Design review of a minibinder against a Nitrosomonas DUF6776 family protein

The binder covers a largely hydrophobic surface where a target helix, bearing phenylalanines, a leucine and an isoleucine, lies beside a loop and strand that add more phenylalanines. The target is a DUF6776 family protein from an unclassified Nitrosomonas, and the sequence may represent just one domain. The 63-residue binder meets it with its second and third helices and the loop between them.

Target sequence: MNTQDGMDQEKFAYSYDPGTCRQTKKQKLCNQIGDLIQQLQISNTANENLAEQVKSLANENDHLMEKQVFFQHLIASNTKNGLSIYQFSLKETQTPGKYRYALTLIQGGERPNDFKGNLRFQVKLLQNNQSKIIPLTNKNATKDFPVNFKFFHRLEESFNVPPDTIVENLQVQIYKNNDNKAILTETVQPAL

Starting binder: MSAEERMAAYLREMKRLAGRSPELRSMYEEFMRLLRFIAEDGIEVDEEKLAEFMERQLRLYAQ

Predicted structure:
């Protein structure tokens, strides 16, 4: 097939193998190229690992900062019905298309009466390059998630989306009983 | 008294009051759930302010 000179240049140009460098007339250059390729691969891997470490530390720091806020909201006296949202999150699970969401409500200040109301969730989806907003339902197939608590309430739920659906965000709206206006609204995006 | 000693005293009084009615029992159980969440989730607290919060809740329960 290939001649001696063509074989050396074709090996060097199209496929690199450190073992072949001992068999070529350009052994020194072939070894130098191999060292450079290895150095580039090591550097790229180290940069990727560092980027992952920085992302992980940033996420942990954000989580710790949120824990400092919970107590401040609990003891705070305020005029917004004393209600706040803590740790509202959305994440795709290990099961493709299954998402988990969670939040904690805090009622702070001097409010001896229970908070009684409902949560409503709306998810924004992208399907076939079209955005749409649909409500999430509870286990009873209704859109109202009733809550009754004095200090705090934790909610954790999940939903599934069809294949080829992108979840853009999730919005929660909080209503007091007998009220048709949301007293608090927040939106989150899926965590990476 | 230290904040810890005050908090322990307030908790004992809340437990005592819980025996008077189902409403006070429910309030005590809600408060114990809150303290458990604070401890288990690692919520950072100022002990003096937590003691003050507990005292305020005890006053409100006693009305």
């Amino acid at each position: 097939m290939n001649t001696q000179d063509g074989m050396d240049q074709e090996k060097f140009a199209y496929s690199y193998d450190p073992g072949t460098c001992r068999q070529t007339k350009k052994q020194k250059l072939c070894n130098q190229i191999g060292d450079l390729i290895q150095q580039l691969q090591i550097s790229n891997t180290a940069n990727e690992n560092l980027a992952e470490q920085v992302k992980s530390l940033a996420n942990e720091n954000d989580h710790l900062m949120e824990k400092q806020v919970f107590f401040q909201h609990l003891i705070a006296s305020n005029t917004k019905n004393g209600l706040s949202i803590y740790q509202f999150s959305l994440k795709e699970t290990q099961t493709p298309g299954k998402y988990r969401y969670a939040l904690t409500l805090i009622q702070g200040g001097e409010r001896p009466n229970d908070f009684k109301g409902n949560l409503r969730f709306q998810v924004k989806l992208l399907q076939n390059n079209q955005s749409k907003i649909i409500p999430l339902t509870n286990k009873n197939a209704t859109k109202d998630f009733p809550v009754n608590f004095k200090f705090f309430h934790r909610l954790e739920e999940s939903f599934n989306v069809p294949p080829d659906t992108i979840v853009e965000n999730l919005q929660v709206q909080i209503y007091k009983n007998n009220d048709n206006k949301a007293i608090l609204t927040e939106t989150v995006q899926p965590a990476l | 008294m230290s904040a810890e000693e005050r908090m322990a005293a307030y908790l004992r009084e809340m437990k005592r009051l819980a025996g008077r009615s189902p409403e006070l029992r429910s309030m005590y159980e809600e408060f114990m759930r809150l303290l458990r969440f604070i401890a288990e989730d690692g919520i950072e607290v100022d002990e003096e302010k937590l003691a003050e919060f507990m005292e305020r809740q005890l006053r409100l329960y006693a009305q």

All structures and effects described here are computed predictions, judged at the interface, and none is measured. Each step mutates the parent, meaning the best design so far.

Step 1. Binder Gln57 to Met changes a third-helix residue that rests against target Phe151. This is predicted to destabilize the complex greatly, and no reliable binding pose emerges. Methionine would normally suit an aromatic neighbor, so the glutamine's polar amide may matter in a way its contacts do not reveal.

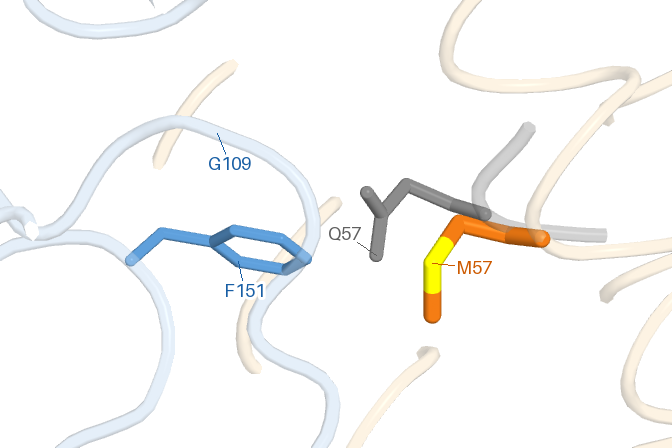
Gln57 to Met, overlaid on the parent's pose near target Gly109 and Phe151, with the old side chain gray, the new one orange and target residues blue. The close-ups each come from a single predicted structure, whose polar contacts are dashed; a bond that most other predictions lack is treated as absent in the text.

Step 2. Gly42 to Glu and Asp46 to Trp alter the binder's connecting loop, where the old residues only graze target Lys67 and Phe71, respectively. A large destabilization is predicted, with the binder's placement left uncertain. The loop may need glycine's backbone freedom or may accommodate tryptophan poorly, but the two effects cannot be separated.

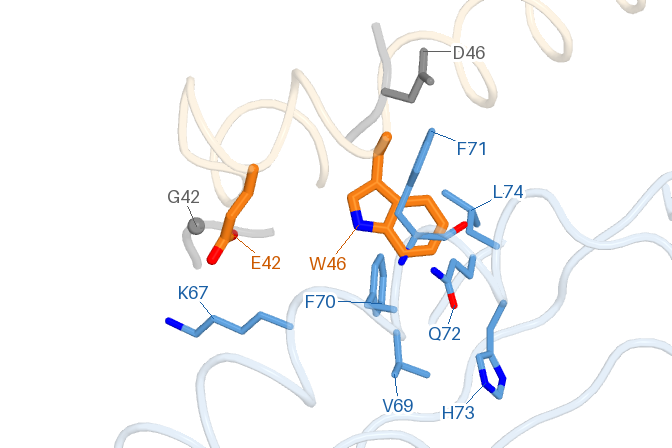
Gly42 to Glu and Asp46 to Trp, overlaid on the parent's pose beside target Lys67, Phe70 and Phe71.

Step 3. Glu30 to Leu, in the binder's second helix, comes with Leu50 to Ala in the third. Glu30 lies against target Phe151, and Leu50 against target Phe71. The pair is predicted to destabilize the complex severely and yields no dependable pose. Losing a carboxylate near target Lys150 or losing leucine's fit against Phe71 could each be responsible.

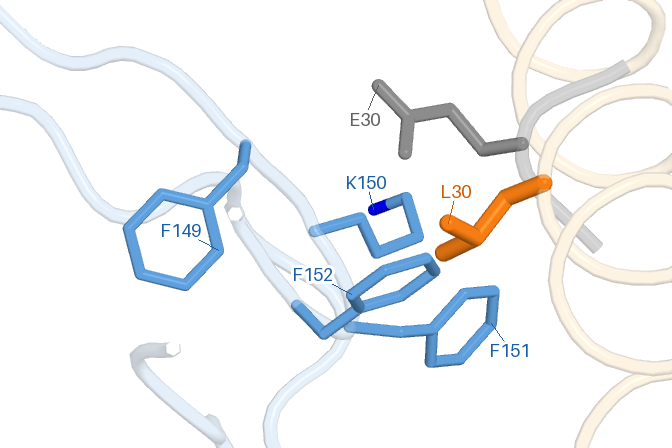
Glu30 to Leu, overlaid on the parent's pose beside target residues Phe149 through Phe152.

Step 4. Gln57 to Leu returns to the binder position touching target Phe151. The complex is predicted to be far less stable, with no well-defined arrangement. Both a flexible and a branched hydrophobic replacement fare badly, which suggests that lying beside a phenylalanine does not make this a hydrophobic site.

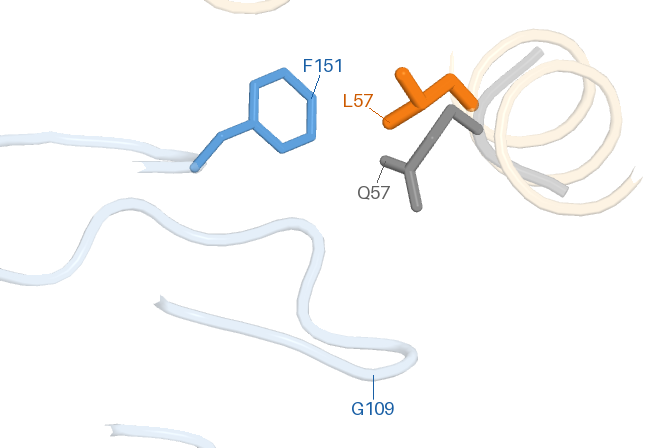
Gln57 to Leu, overlaid on the parent's pose near target Gly109 and Phe151.

Step 5. Ile43 to Tyr changes a binder loop residue nestled among target Lys67, Phe70, Phe71 and Tyr86. The prediction is a sharp destabilization, and the variant cannot be placed with confidence. A long, flat ring probably fits poorly where a compact side chain meets four neighbors.

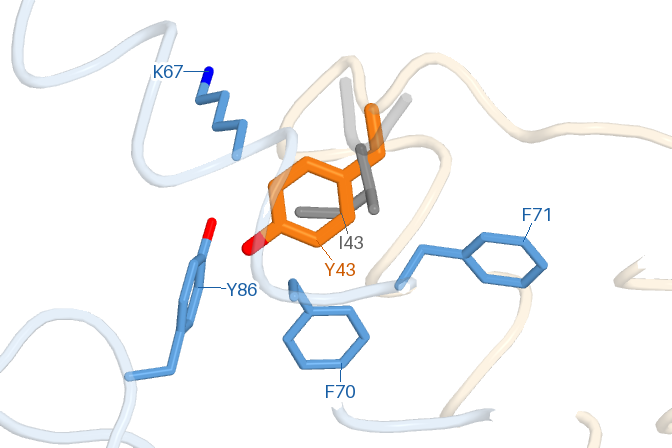
Ile43 to Tyr, overlaid on the parent's pose among target Lys67, Phe70, Phe71 and Tyr86.

Step 6. Ile43 to Trp puts a still larger ring among the same four target residues. It too is predicted to destabilize the complex heavily, leaving the pose unresolved. The site seems to depend on isoleucine's shape, for which extra hydrophobic surface is no substitute.

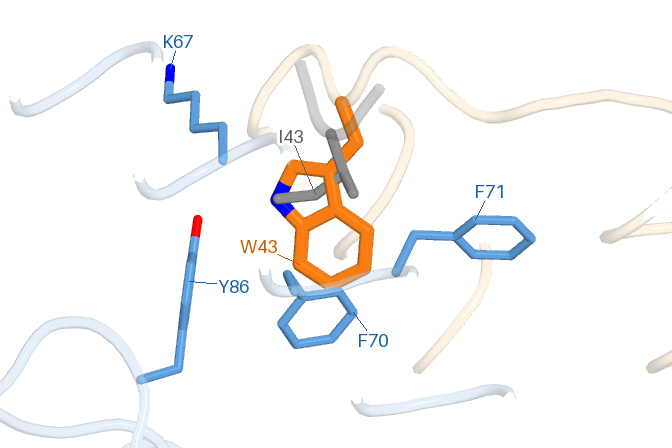
Ile43 to Trp, overlaid on the parent's pose among target Lys67, Phe70, Phe71 and Tyr86.

Step 7. Asp46 to Tyr is paired with Phe53 to Ala. Binder Asp46 just brushes target Phe71, whereas Phe53, on the third helix, spans target Leu74, Ile75 and Phe151. Together they are predicted to destabilize the complex greatly, and no trustworthy pose results. Removing a ring that bridges both halves of the patch is a plausible cause, although the loop mutation may contribute.

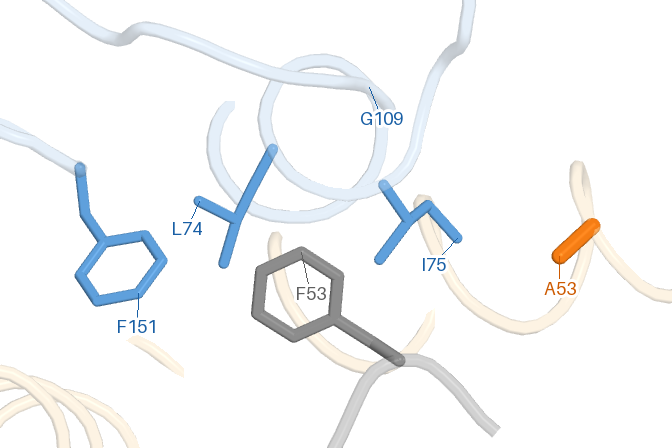
Phe53 to Ala, overlaid on the parent's pose near target Leu74, Ile75 and Phe151.

Step 8. Arg33 to Tyr replaces a residue of the binder's second helix that lies along target Phe152 and hydrogen-bonds to its backbone. Predicted stability falls steeply, and the binding geometry becomes uncertain. Tyrosine could pack against a ring, but it probably cannot reproduce arginine's flexible reach to the backbone.

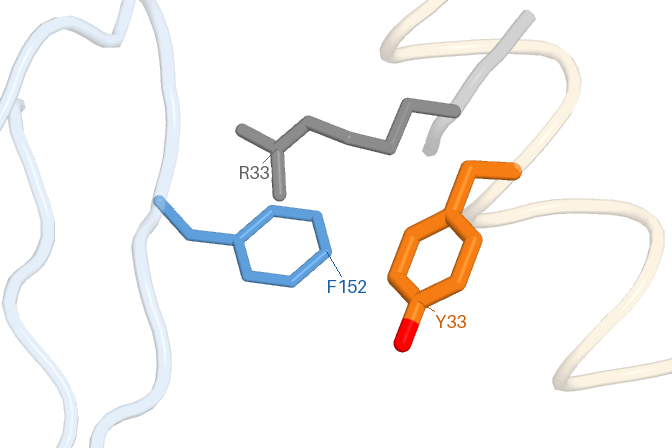
Arg33 to Tyr beside target Phe152.

Step 9. Ile43 to Leu and Asp46 to Asn are conservative mutations in the binder's loop. Ile43 contacts target Lys67, Phe70, Phe71 and Tyr86, while Asp46 hardly reaches Phe71. The combination is predicted to destabilize the complex, though less drastically than the preceding steps, and again gives no secure pose. Isoleucine's branching may matter, or aspartate's charge may help organize the loop.

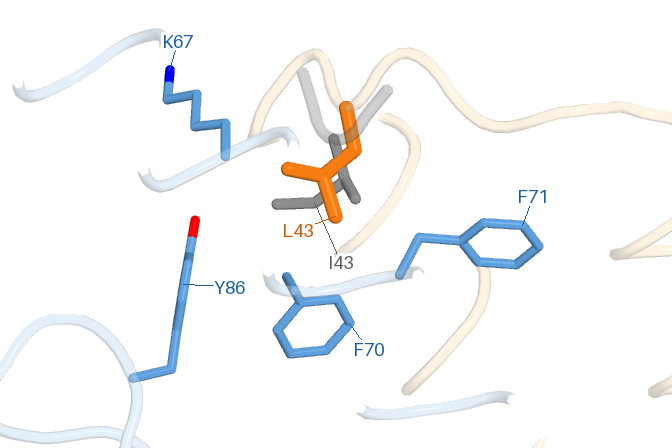
Ile43 to Leu, overlaid on the parent's pose among target Lys67, Phe70, Phe71 and Tyr86.

Step 10. Phe37 to Leu and Leu50 to Phe exchange side chain types between the binder's second and third helices. Phe37 touches target Phe70 and Phe152, and Leu50 touches Phe71. The exchange is predicted to be strongly destabilizing, with no convincing pose. It may leave a gap at one site or crowd the other, even though overall composition is unchanged.

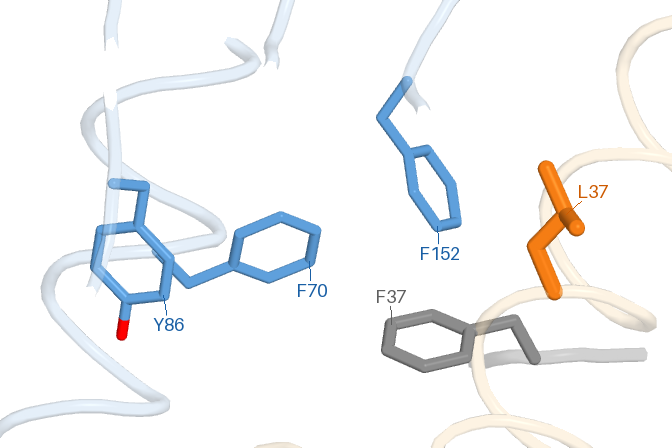
Phe37 to Leu near target Phe70, Tyr86 and Phe152.

Step 11. Val45 to Phe enlarges a binder loop residue that sits against target Phe71. The predicted stability of the complex is essentially unchanged. Phe45 touches the same ring and finds no further partner, suggesting that there is room here but little to gain from filling it. Valine is retained.

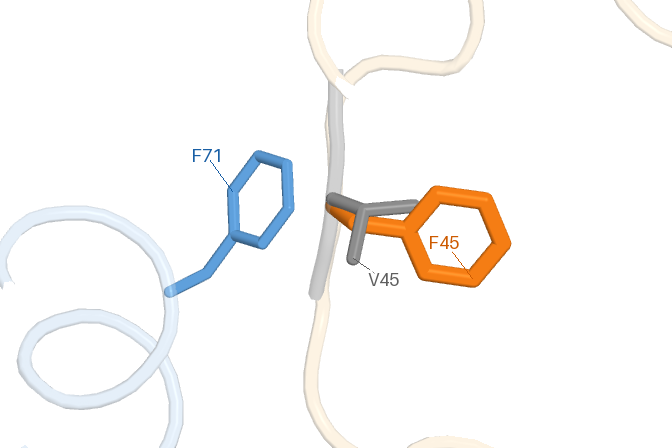
Val45 to Phe beside target Phe71.

Step 12. Leu34 to Arg alters the binder's second helix where it meets target Phe70, Leu74, Phe151 and Phe152. This is predicted to destabilize the complex profoundly, and no reliable pose remains. The likely cost is burying a charge among four nonpolar side chains.

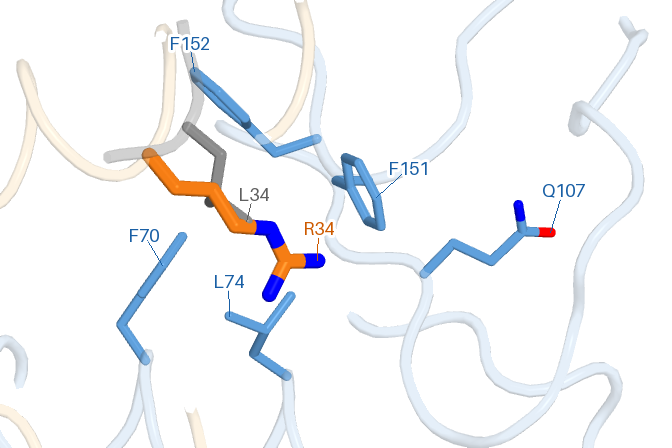
Leu34 to Arg, overlaid on the parent's pose among target Phe70, Leu74, Phe151 and Phe152.

Step 13. Ser26 to Arg and Asp41 to Glu both lie on the binder's second helix. Ser26 has no consistent target contact, and Asp41 makes a backbone hydrogen bond with target Lys67. The pair is predicted to stabilize the complex. Arg26 forms a salt bridge with target Asp114 and hydrogen-bonds to Asn148, including its backbone, while Glu41 only skims Lys67. Elsewhere, binder Glu30 gains a hydrogen bond to the backbone of target Lys150, and binder Arg56 a salt bridge with target Glu110. Arginine's reach to the polar rim is the likeliest explanation, but neither mutation is tested alone. Both are carried into the new parent.

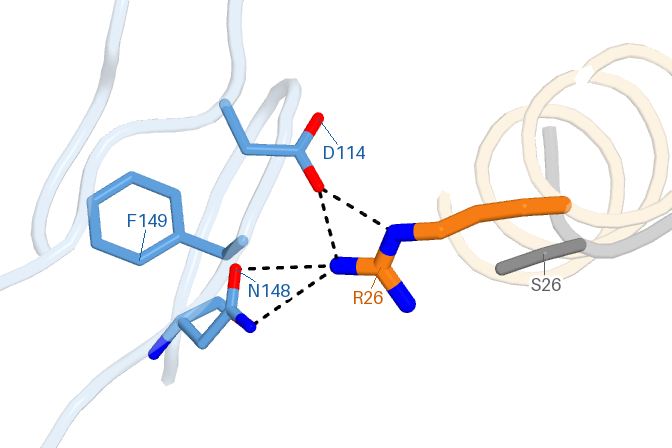
Ser26 to Arg near target Asp114, Asn148 and Phe149.

Step 14. Glu44 to Pro changes a binder loop residue that, in the current parent, leans on target Gln68. A large stabilization of the complex is predicted. Pro44 lies against both Lys67 and Gln68, and binder Glu41 recovers the backbone hydrogen bond with Lys67. Proline restricts the backbone, so it may hold the loop in a shape that matches the target helix. This variant becomes the parent.

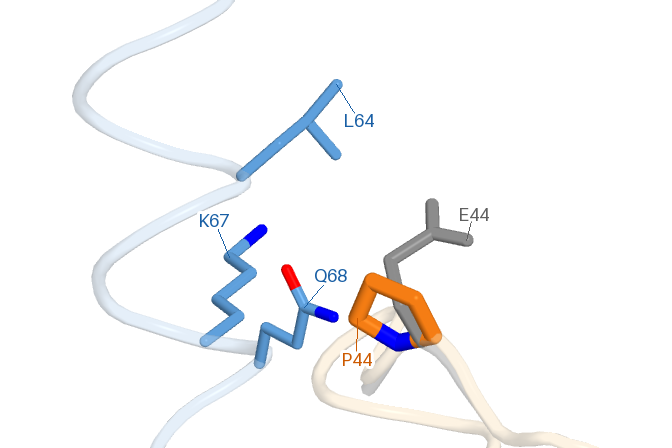
Glu44 to Pro near target Leu64, Lys67 and Gln68.

Step 15. Glu30 to Arg and Arg33 to Lys change neighbors on the binder's second helix. Glu30 touches target Lys150 and Phe151 and hydrogen-bonds to the Lys150 backbone, while Arg33 rests on Phe152 and bonds to its backbone. The mutations are predicted to destabilize the complex greatly, leaving no clear pose. Arginine cannot accept a hydrogen bond as glutamate does, and lysine has less reach and fewer donors than arginine, so either or both could be at fault.

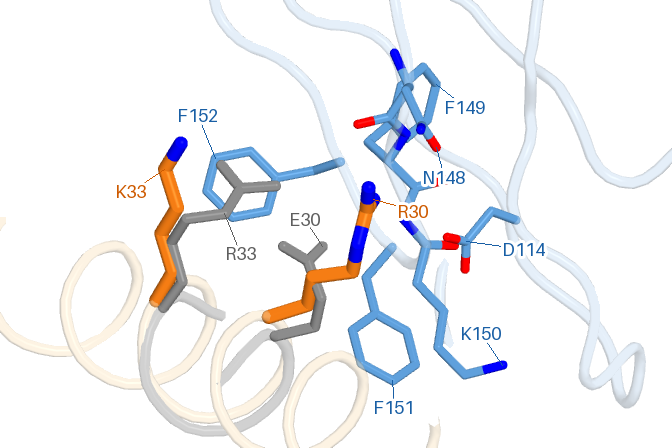
Glu30 to Arg and Arg33 to Lys, overlaid on the parent's pose near target Lys150, Phe151 and Phe152.

The best design overall comes from step 14 and carries Ser26 to Arg, Asp41 to Glu and Glu44 to Pro. Its complex is predicted to be much more stable than the starting one, and its interface is modelled with confidence. In that model, binder Ile38 also touches target Phe70, and binder Tyr61 hydrogen-bonds to target Lys150 and the backbone of Pro112.

Final binder: MSAEERMAAYLREMKRLAGRSPELRRMYEEFMRLLRFIAEEGIPVDEEKLAEFMERQLRLYAQ

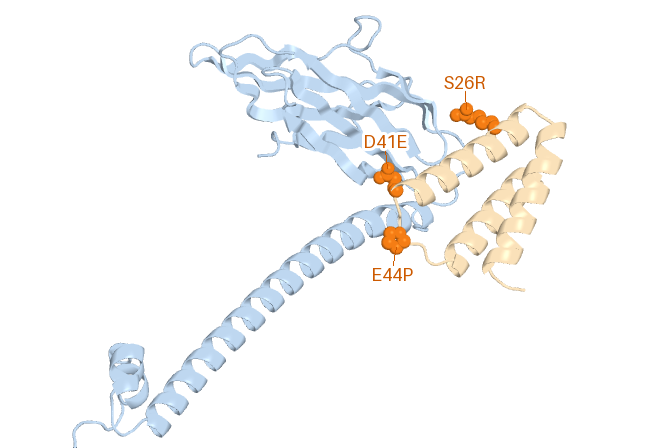
The whole final complex, with the target pale blue, the binder pale orange and side chains that differ from the start as orange spheres.

The predictions favor a closely fitted hydrophobic center over target Phe70, Phe71, Leu74, Ile75, Phe151 and Phe152. On the binder, that means leucine at 34 and isoleucine at 43, supported by Phe37, Leu50 and Phe53, although these three are changed only alongside other residues. Position 45 accepts valine or phenylalanine, and proline at 44 suits the surface of target Lys67 and Gln68.

Around that center, the predictions favor polar side chains: arginine at binder position 26 for target Asp114 and Asn148, Glu30 and Arg33 for the backbone of target Lys150 and Phe152, Arg56 for target Glu110, and glutamine at 57. They argue against a charge at 34, aromatic rings at 33 or 43, and methionine or leucine at 57. Gly42 and Asp46 also merit caution despite their slight contacts, since every paired mutation involving them is predicted to destabilize the complex.